# Designing a minibinder against protein aau3

The target is protein aau3: MRLTKQTNYAVRMLMYCAANGEKLSRIPEIARAYGVSELFLFKILQPLTRAGLVETVRGRNGGVRLPRPASEITLFDVVKVTEDSFAMAECFEAGEIDCPLVDSCGLNAALRKALNAFFEVLQGYTIDDLVKARPQINFLLGLEEPVRPQTSAA

The starting minibinder is: GESELERYERYVNLIIDEQKNNPDFSKEEKKFFDEVILAYGPIKWSDEDDEDTEKYKKAKKIVEKGIELLEKRLQ

Backbone model:
């Protein structure tokens, strides 16, 4: 089993938004930060927006942002949206294969248990956890540290 | 009512879905529709003041051609 490139960069897109704080993030900037095409990110953005994992704001000052705190978005939330299938064997697939043990297969039961354990682990990690686990993430993504000669209290 | 931008976004989303799920698209059709998706960027992140620019006008022509071709494919 291998998670897709789409899932990997969907998680990275959300990490970018979380690291960028309250600012809207722009697709060209995310693409530059990760060295991927804007087209690729546009295609990933669609299922994330549809699932309510990202908000899109139109206009010159628009972009994308998280719809809620990064601590409320799990890896499982993302993976279940961006992966089409978690079939570990033919008998997991829709359109049933020709197997005489399909209703009570010990191999199928073991693999489903393994898959459920995988999902439980992913439910234990948030986007916030991933961002906080990476030192200097703002520097690595090319995000500027705020420089405020006059503080926000002004 | 559906604004022009809302219509464009709906069609761009439909293009993305069709490329993913419809095996009948030729390689050249997929390439053109990729250009349509990219052309929507300049439109989506523009304000009314940008609508007279050549960049915006060019992008709009590409998106409108993409919508026309998609509608023809889906008939």
């Amino acid at each position: 089993m291998r998670l897709t490139k789409q899932t990997n960069y969907a998680v990275r897109m959300l990490m970018y938004c979380a690291a960028n704080g309250e600012k809207l993030s722009r697709i060209p900037e995310i693409a530059r930060a990760y060295g991927v095409s804007e087209l690729f990110l546009f295609k990933i953005l669609q299922p994330l927006t549809r699932a309510g994992l990202v908000e899109t704001v139109r206009g010159r000052n628009g972009g994308v942002r998280l719809p809620r705190p990064a601590s409320e978005i799990t890896l499982f939330d993302v993976v279940k949206v961006t992966e089409d299938s978690f079939a570990m064997a033919e008998c997991f697939e829709a359109g049933e294969i020709d197997c005489p043990l399909v209703d009570s297969c010990g191999l199928n039961a073991a693999l489903r248990k393994a898959l459920n354990a995988f999902f439980e682990v992913l439910q234990g990690y948030t986007i916030d956890d991933l961002v906080k686990a990476r030192p200097q993430i703002n520097f690595l993504l090319g995000l500027e540290e705020p420089v405020r000669p006059q503080t926000s209290a002004a | 009512g559906e604004s022009e931008l809302e219509r464009y976004e709906r069609y761009v989303n439909l293009i993305i879905d069709e490329q993913k799920n419809n095996p009948d698209f030729s390689k050249e059709e997929k390439k053109f529709f990729d250009e349509v998706i990219l052309a929507y960027g300049p439109i989506k992140w523009s304000d009314e003041d940008d609508e007279d620019t050549e960049k915006y006008k060019k992008a709009k022509k590409i998106v409108e051609k993409g919508i026309e071709l998609l509608e023809k494919r889906l008939q």

Every structure and binding change described here is a computational prediction, not an experimental observation.

## The binder's second helix and its neighbors

The first step combines D17N, G41F, K44Y and D50E in the binder, and predicted binding worsens sharply. In the starting design, D17 hydrogen-bonds to target Q46 and forms a salt bridge with target R50, K44 rests against target T56, and D50 pairs with target R60. The variant removes the charge at 17 and adds aromatic bulk, but it cannot be placed reliably on the target, so the cause is unclear. The starting design remains the baseline, the best design so far.

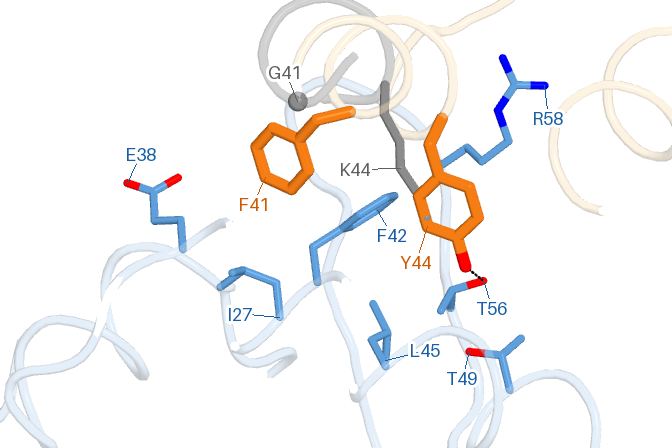
Binder K44Y and G41F near target F42, T56 and R58, with old side chains in gray, new ones in orange and target residues in blue. Only one of the repeated predictions is pictured each time, with dashes for its possible hydrogen bonds; the text goes by what most predictions agree on, which may be fewer bonds.

The pair E9Q and D34E is worth a look, because it is predicted to impair binding severely. Binder E9 has no steady partner, while D34 lies against target L39 and forms a salt bridge with target K43. Glutamate keeps that charge but adds a carbon, so its reach may be too long, though there is no dependable model of the complex to confirm it.

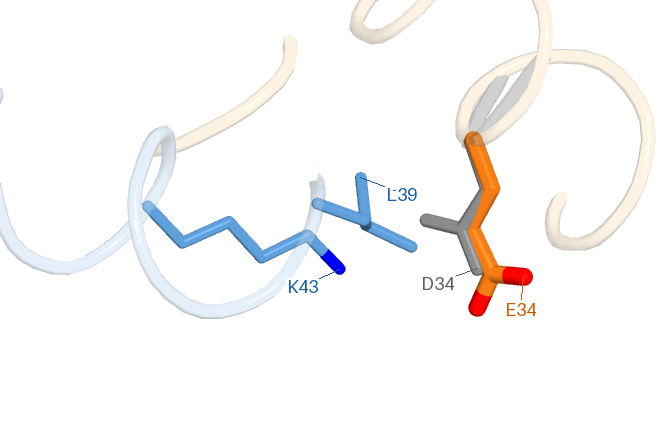
Binder D34E, overlaid on the earlier design's pose, beside target L39 and K43.

With K44L and W45F, binding is expected to increase greatly over the baseline. Both positions keep their backbone hydrogen bonds, 44 to target G59 and 45 to target R60. Leucine adds packing against target R58, and phenylalanine reaches target F42 and T56 while staying against G62 and G63. Removing a positive charge beside an arginine plausibly helps, and the smaller ring may fit better, but the effects cannot be separated. Both substitutions enter the baseline.

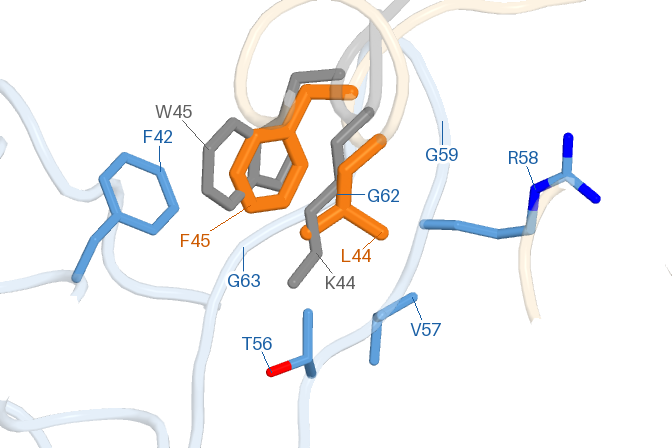
Binder K44L and W45F among target F42, T56, R58, G59, G62 and G63.

## The first helix and the packing around it

The model suggests that L5W, D17T, K20H and S46V leave affinity far lower than before. Threonine loses the links that D17 makes to target Q46 and R50, and histidine trades K20's salt bridge with target D84 for a hydrogen bond and packing. Binder positions 5 and 46 keep their contacts, so the lost charge pairs are the likeliest explanation.

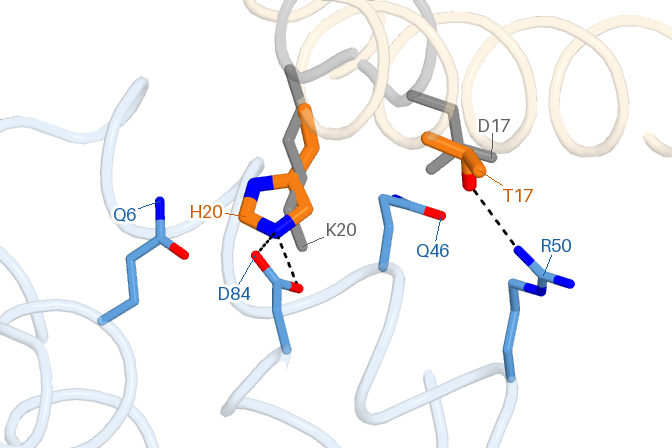
Binder D17T and K20H with target Q46, R50 and D84.

Next come I16V and V36T, and modelled binding worsens markedly. Binder I16 sits against target K43 and Q46, whereas V36 makes no lasting contact with the target. Valine trims the first side chain and threonine makes the second more polar. With no trustworthy bound structure for the variant, the contacts cannot say which matters.

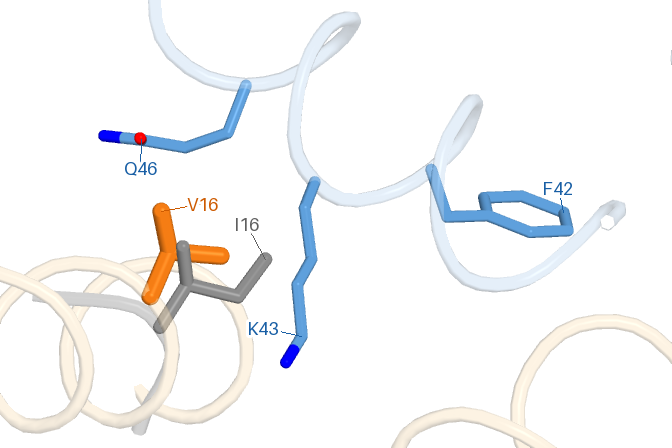
Binder I16V, overlaid on the earlier design's pose, near target F42, K43 and Q46.

Q19M with L44F merits attention, because it greatly impairs predicted binding. Methionine cannot supply Q19's hydrogen bond to target K43. Phenylalanine at 44 adds contact with target V57, but binder F45 loses target T56 and binder I16 loses target K43. A larger side chain may gain a contact while unsettling its neighbors.

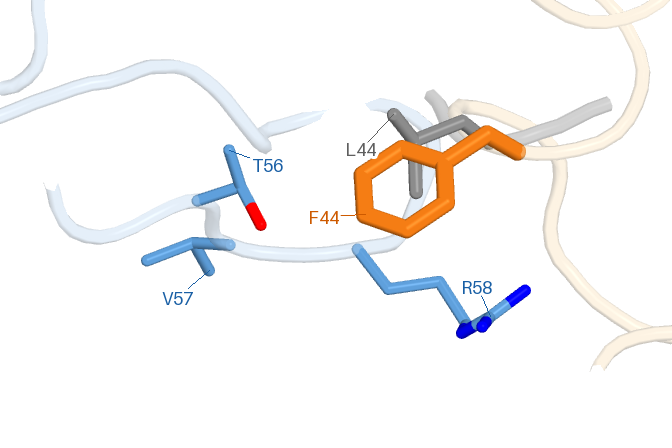
Binder L44F against target T56, V57 and R58.

Once I16V and L44G are introduced, binding is expected to fall far below the baseline. Glycine removes the side chain that covers target T56 and R58, and its flexibility could loosen the backbone hydrogen bond to target G59. That remains an inference, since position 16 also shrinks and no convincing bound arrangement emerges.

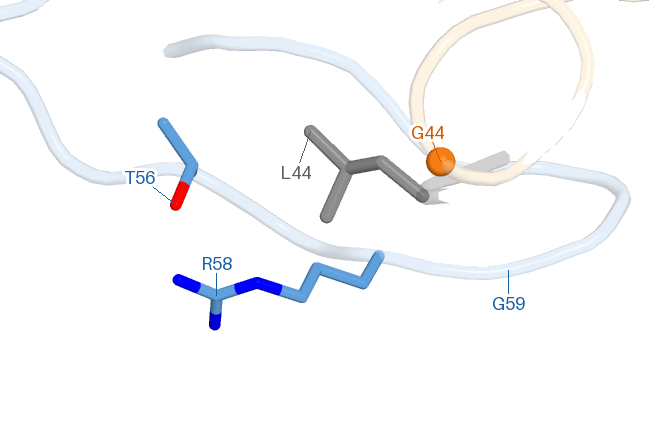
Binder L44G beside target T56, R58 and G59.

## Along the target helix from E38 to R50

According to the model, L5F, N13M, D34R and L38F leave affinity much lower. In the baseline, these binder positions touch target R58, Q46, K43 and L39, respectively. The variant has no reliable placement, but D34R is a natural suspect, since it puts a positive charge where an acid had paired with target K43.

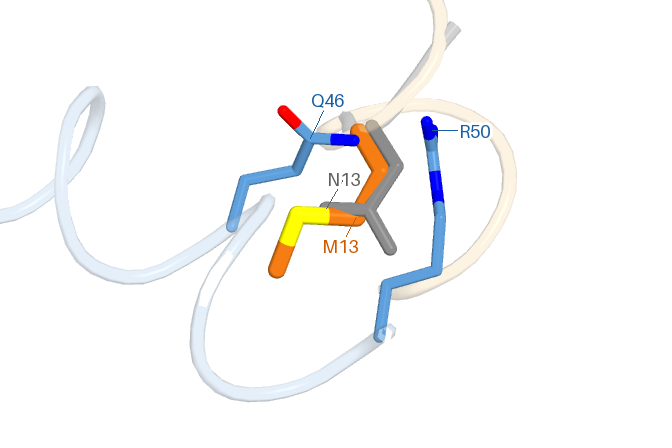
Binder N13M, overlaid on the earlier design's pose, near target Q46 and R50.

This step concerns L38S and S46L, and computed binding worsens steeply. Binder L38 nestles against target E38 and L39, while the small, polar serine only grazes L39. Binder position 46 stays peripheral. Binder D17, L44 and F45 also lose contacts, which suggests that the disturbance spreads along the interface.

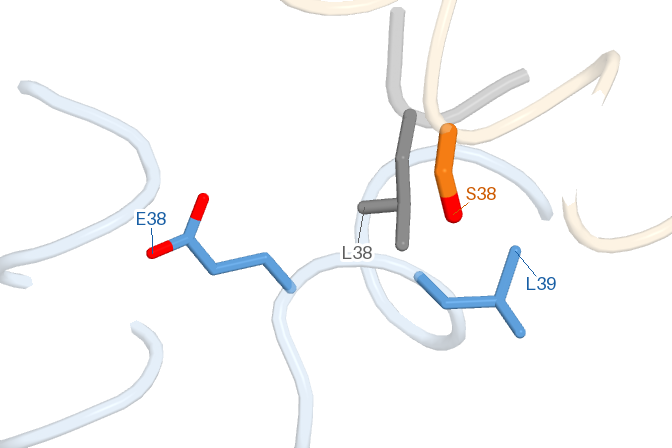
Binder L38S next to target E38 and L39.

D17N with I37A is instructive, because it is predicted to weaken binding drastically. Asparagine lacks the charge that D17 offers target R50, and alanine removes most of the nonpolar surface that I37 lays against target L39 and K43. Either loss could matter, and the modelled complex is too uncertain to distinguish them.

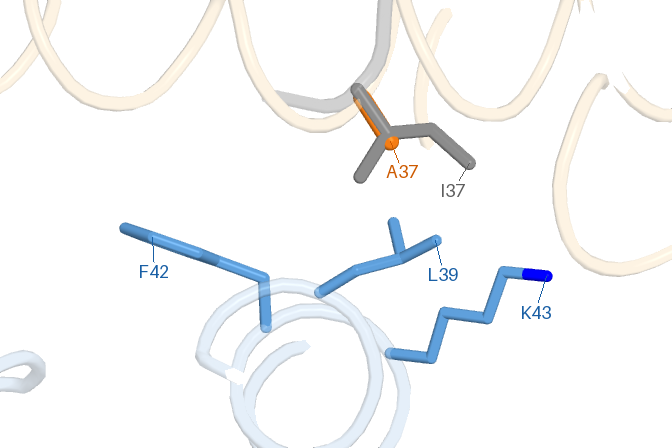
Binder I37A facing target L39, F42 and K43.

For the Q19K and L38M variant, binding is expected to decrease sharply. Methionine keeps leucine's contacts and also reaches target F42. Lysine, however, replaces a hydrogen bond to target K43 with a nearby positive charge, and binder D17 loses its hydrogen bond to target Q46. Repulsion and lost polar contacts probably outweigh the extra packing.

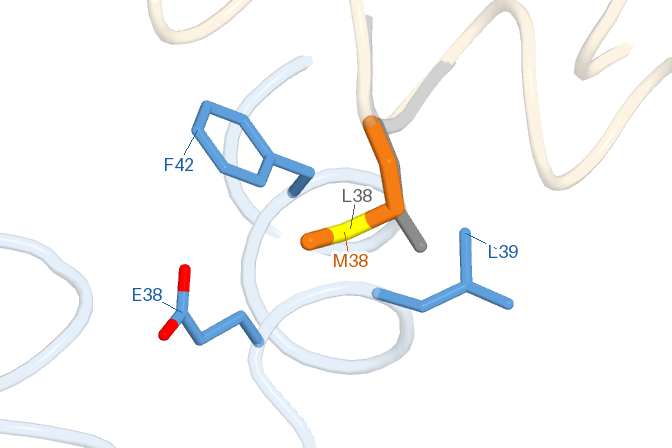
Binder L38M with target E38, L39 and F42.

The model indicates that D17N, D34L, L44Y and F45Y leave affinity far below the baseline. The acids that pair with target R50 and K43 both disappear, while tyrosines add bulk and hydroxyl groups where the binder meets the target loop from R58 to G63. No credible complex is available to apportion the loss. The baseline still carries only K44L and W45F.

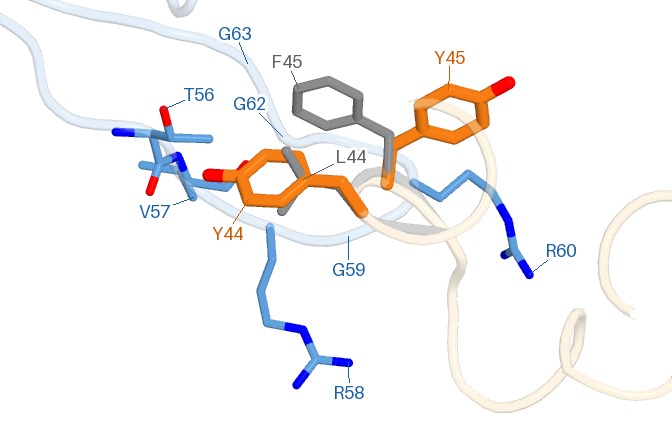
Binder L44Y and F45Y, overlaid on the earlier design's pose, near target T56, R58, G59, R60 and G63.

## Around target F42 and Q46

Here the substitutions are I16V, K30N, G41M and E68K, and predicted binding improves. Where glycine only brushes target F42, methionine packs against both F42 and I27, and binder I37 and Y40 also settle onto that ring. K30N removes a positive charge near target K43. V16 keeps target K43 but loses Q46, as do binder N13 and D17, while K68 has no steady target partner.

Fuller hydrophobic packing and less repulsion are plausible causes, though neither is isolated. All four substitutions join the baseline, so I16V, present in two earlier losses, is tolerable at least in this company.

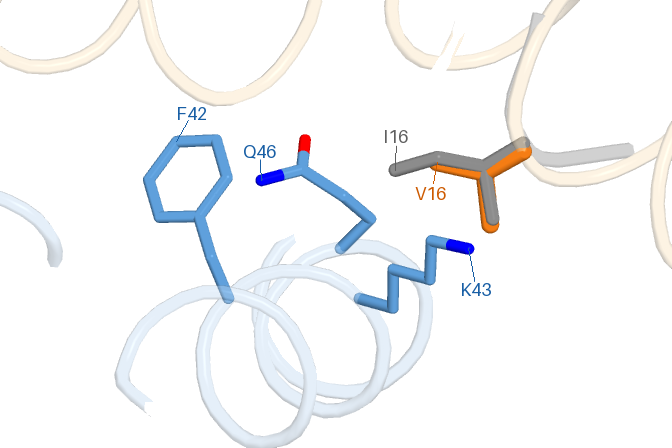
Binder I16V beside target F42, K43 and Q46.

E9Q with P42I deserves a look, because it improves modelled binding. Binder E9 only skims target T49, whereas glutamine hydrogen-bonds to target Q46. Binder position 42 has no stable target contact before or after, but replacing proline may steady the second helix. Both are carried forward. The result also casts more suspicion on D34E, the earlier companion of E9Q, although the surrounding design has since changed.

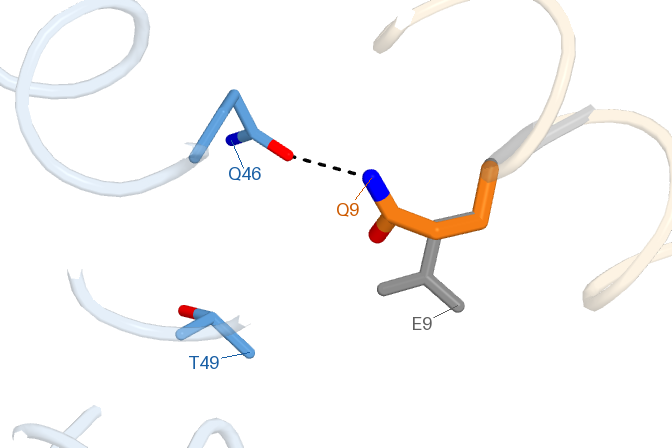
Binder E9Q near target Q46 and T49.

## The loop at target R60 and the adjoining hydrophobic patch

With F45W, S46E, D47L and D50V in place, binding is expected to decrease relative to the baseline. Tryptophan reaches new partners, including target L45 and V64, but leaves target G62 and G63. Binder position 46 remains marginal. The nonpolar replacements for D47 and D50 give up their salt bridges to target R60, along with D47's hydrogen bond to its backbone. Losing that polar network may cost more than the larger ring offers.

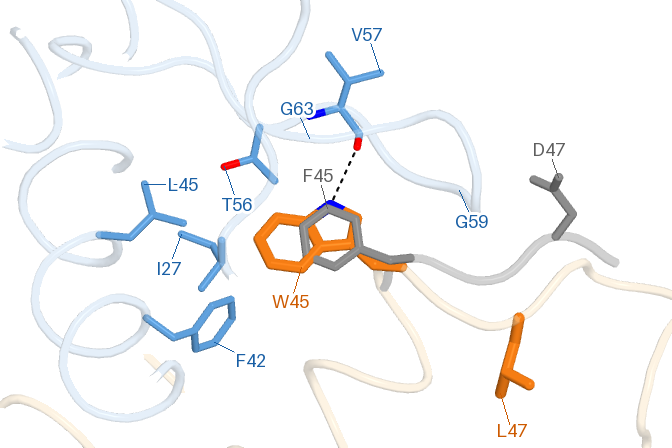
Binder F45W and D47L among target I27, F42, L45, T56, V57 and G59.

The model suggests that Q19Y and Y40H leave affinity lower than before. Tyrosine at 19 loses the hydrogen bond to target K43. Histidine at 40 still touches target F42, though binder F45 slips away from target I27. As with methionine and lysine at 19, the missing hydrogen bond is a plausible cause, but each of those substitutions also comes with a second change.

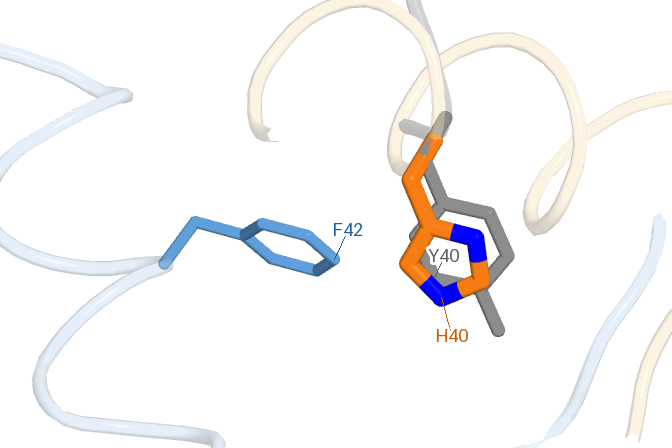
Binder Y40H against target F42.

This step pairs I37M with D47Q, and predicted binding holds about level. Methionine covers the same target residues as isoleucine: L39, F42 and K43. Glutamine loses the salt bridge to target R60 but retains the packing and the hydrogen bond to its backbone. The charge at 47 may therefore be dispensable while binder D49 and D50 remain nearby. Neither substitution is kept.

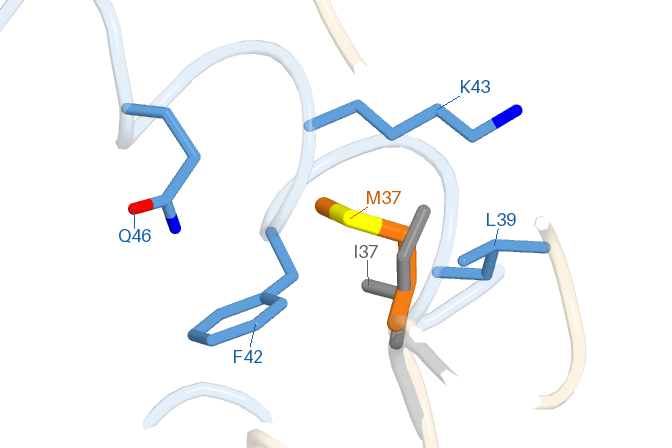
Binder I37M with target L39, F42, K43 and Q46.

## The interface as a whole

The best design carries E9Q, I16V, K30N, G41M, P42I, K44L, W45F and E68K. It is predicted to bind far better than the start, with a confidently modelled interface.

Its sequence is: GESELERYQRYVNLIVDEQKNNPDFSKEENKFFDEVILAYMIILFSDEDDEDTEKYKKAKKIVEKGIKLLEKRLQ

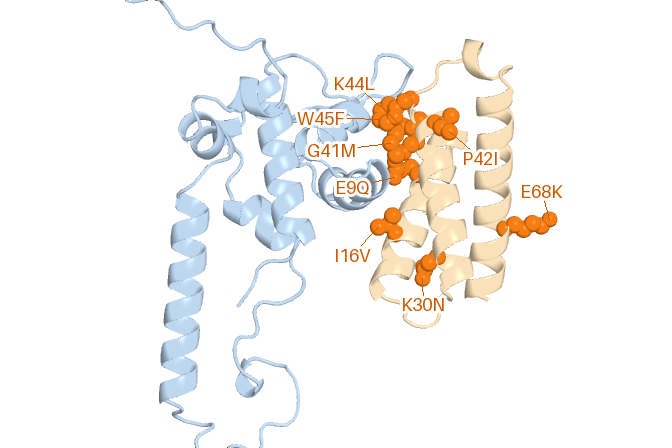
The whole final complex, with the target in pale blue, the binder in pale orange and side chains that differ from the start as orange spheres.

The predictions favor a hydrophobic center on the binder's second helix. I37, L38, Y40 and M41 together cover target I27, L39 and F42, and methionine also appears acceptable at 37. Leucine at 44 and phenylalanine at 45 are the best pairing tried, extending that patch while their backbones hydrogen-bond to target G59 and R60.

Around this center, they favor complementary polar groups: aspartate at binder position 17 for target R50, aspartate at 34 and glutamine at 19 for target K43, lysine at 20 for target D84, and glutamine at 9 for target Q46. Target R60 suits an acidic binder loop with D49 and D50, plus a hydrogen-bonding side chain at 47.

Because the substitutions come in groups, the advice for any single position is an inference. With that caveat, the predictions favor avoiding positive charges near target K43, small side chains at binder positions 37 and 38, glycine or aromatic rings at 44, and extra hydrophobic bulk that comes at the cost of the surrounding salt bridges and hydrogen bonds.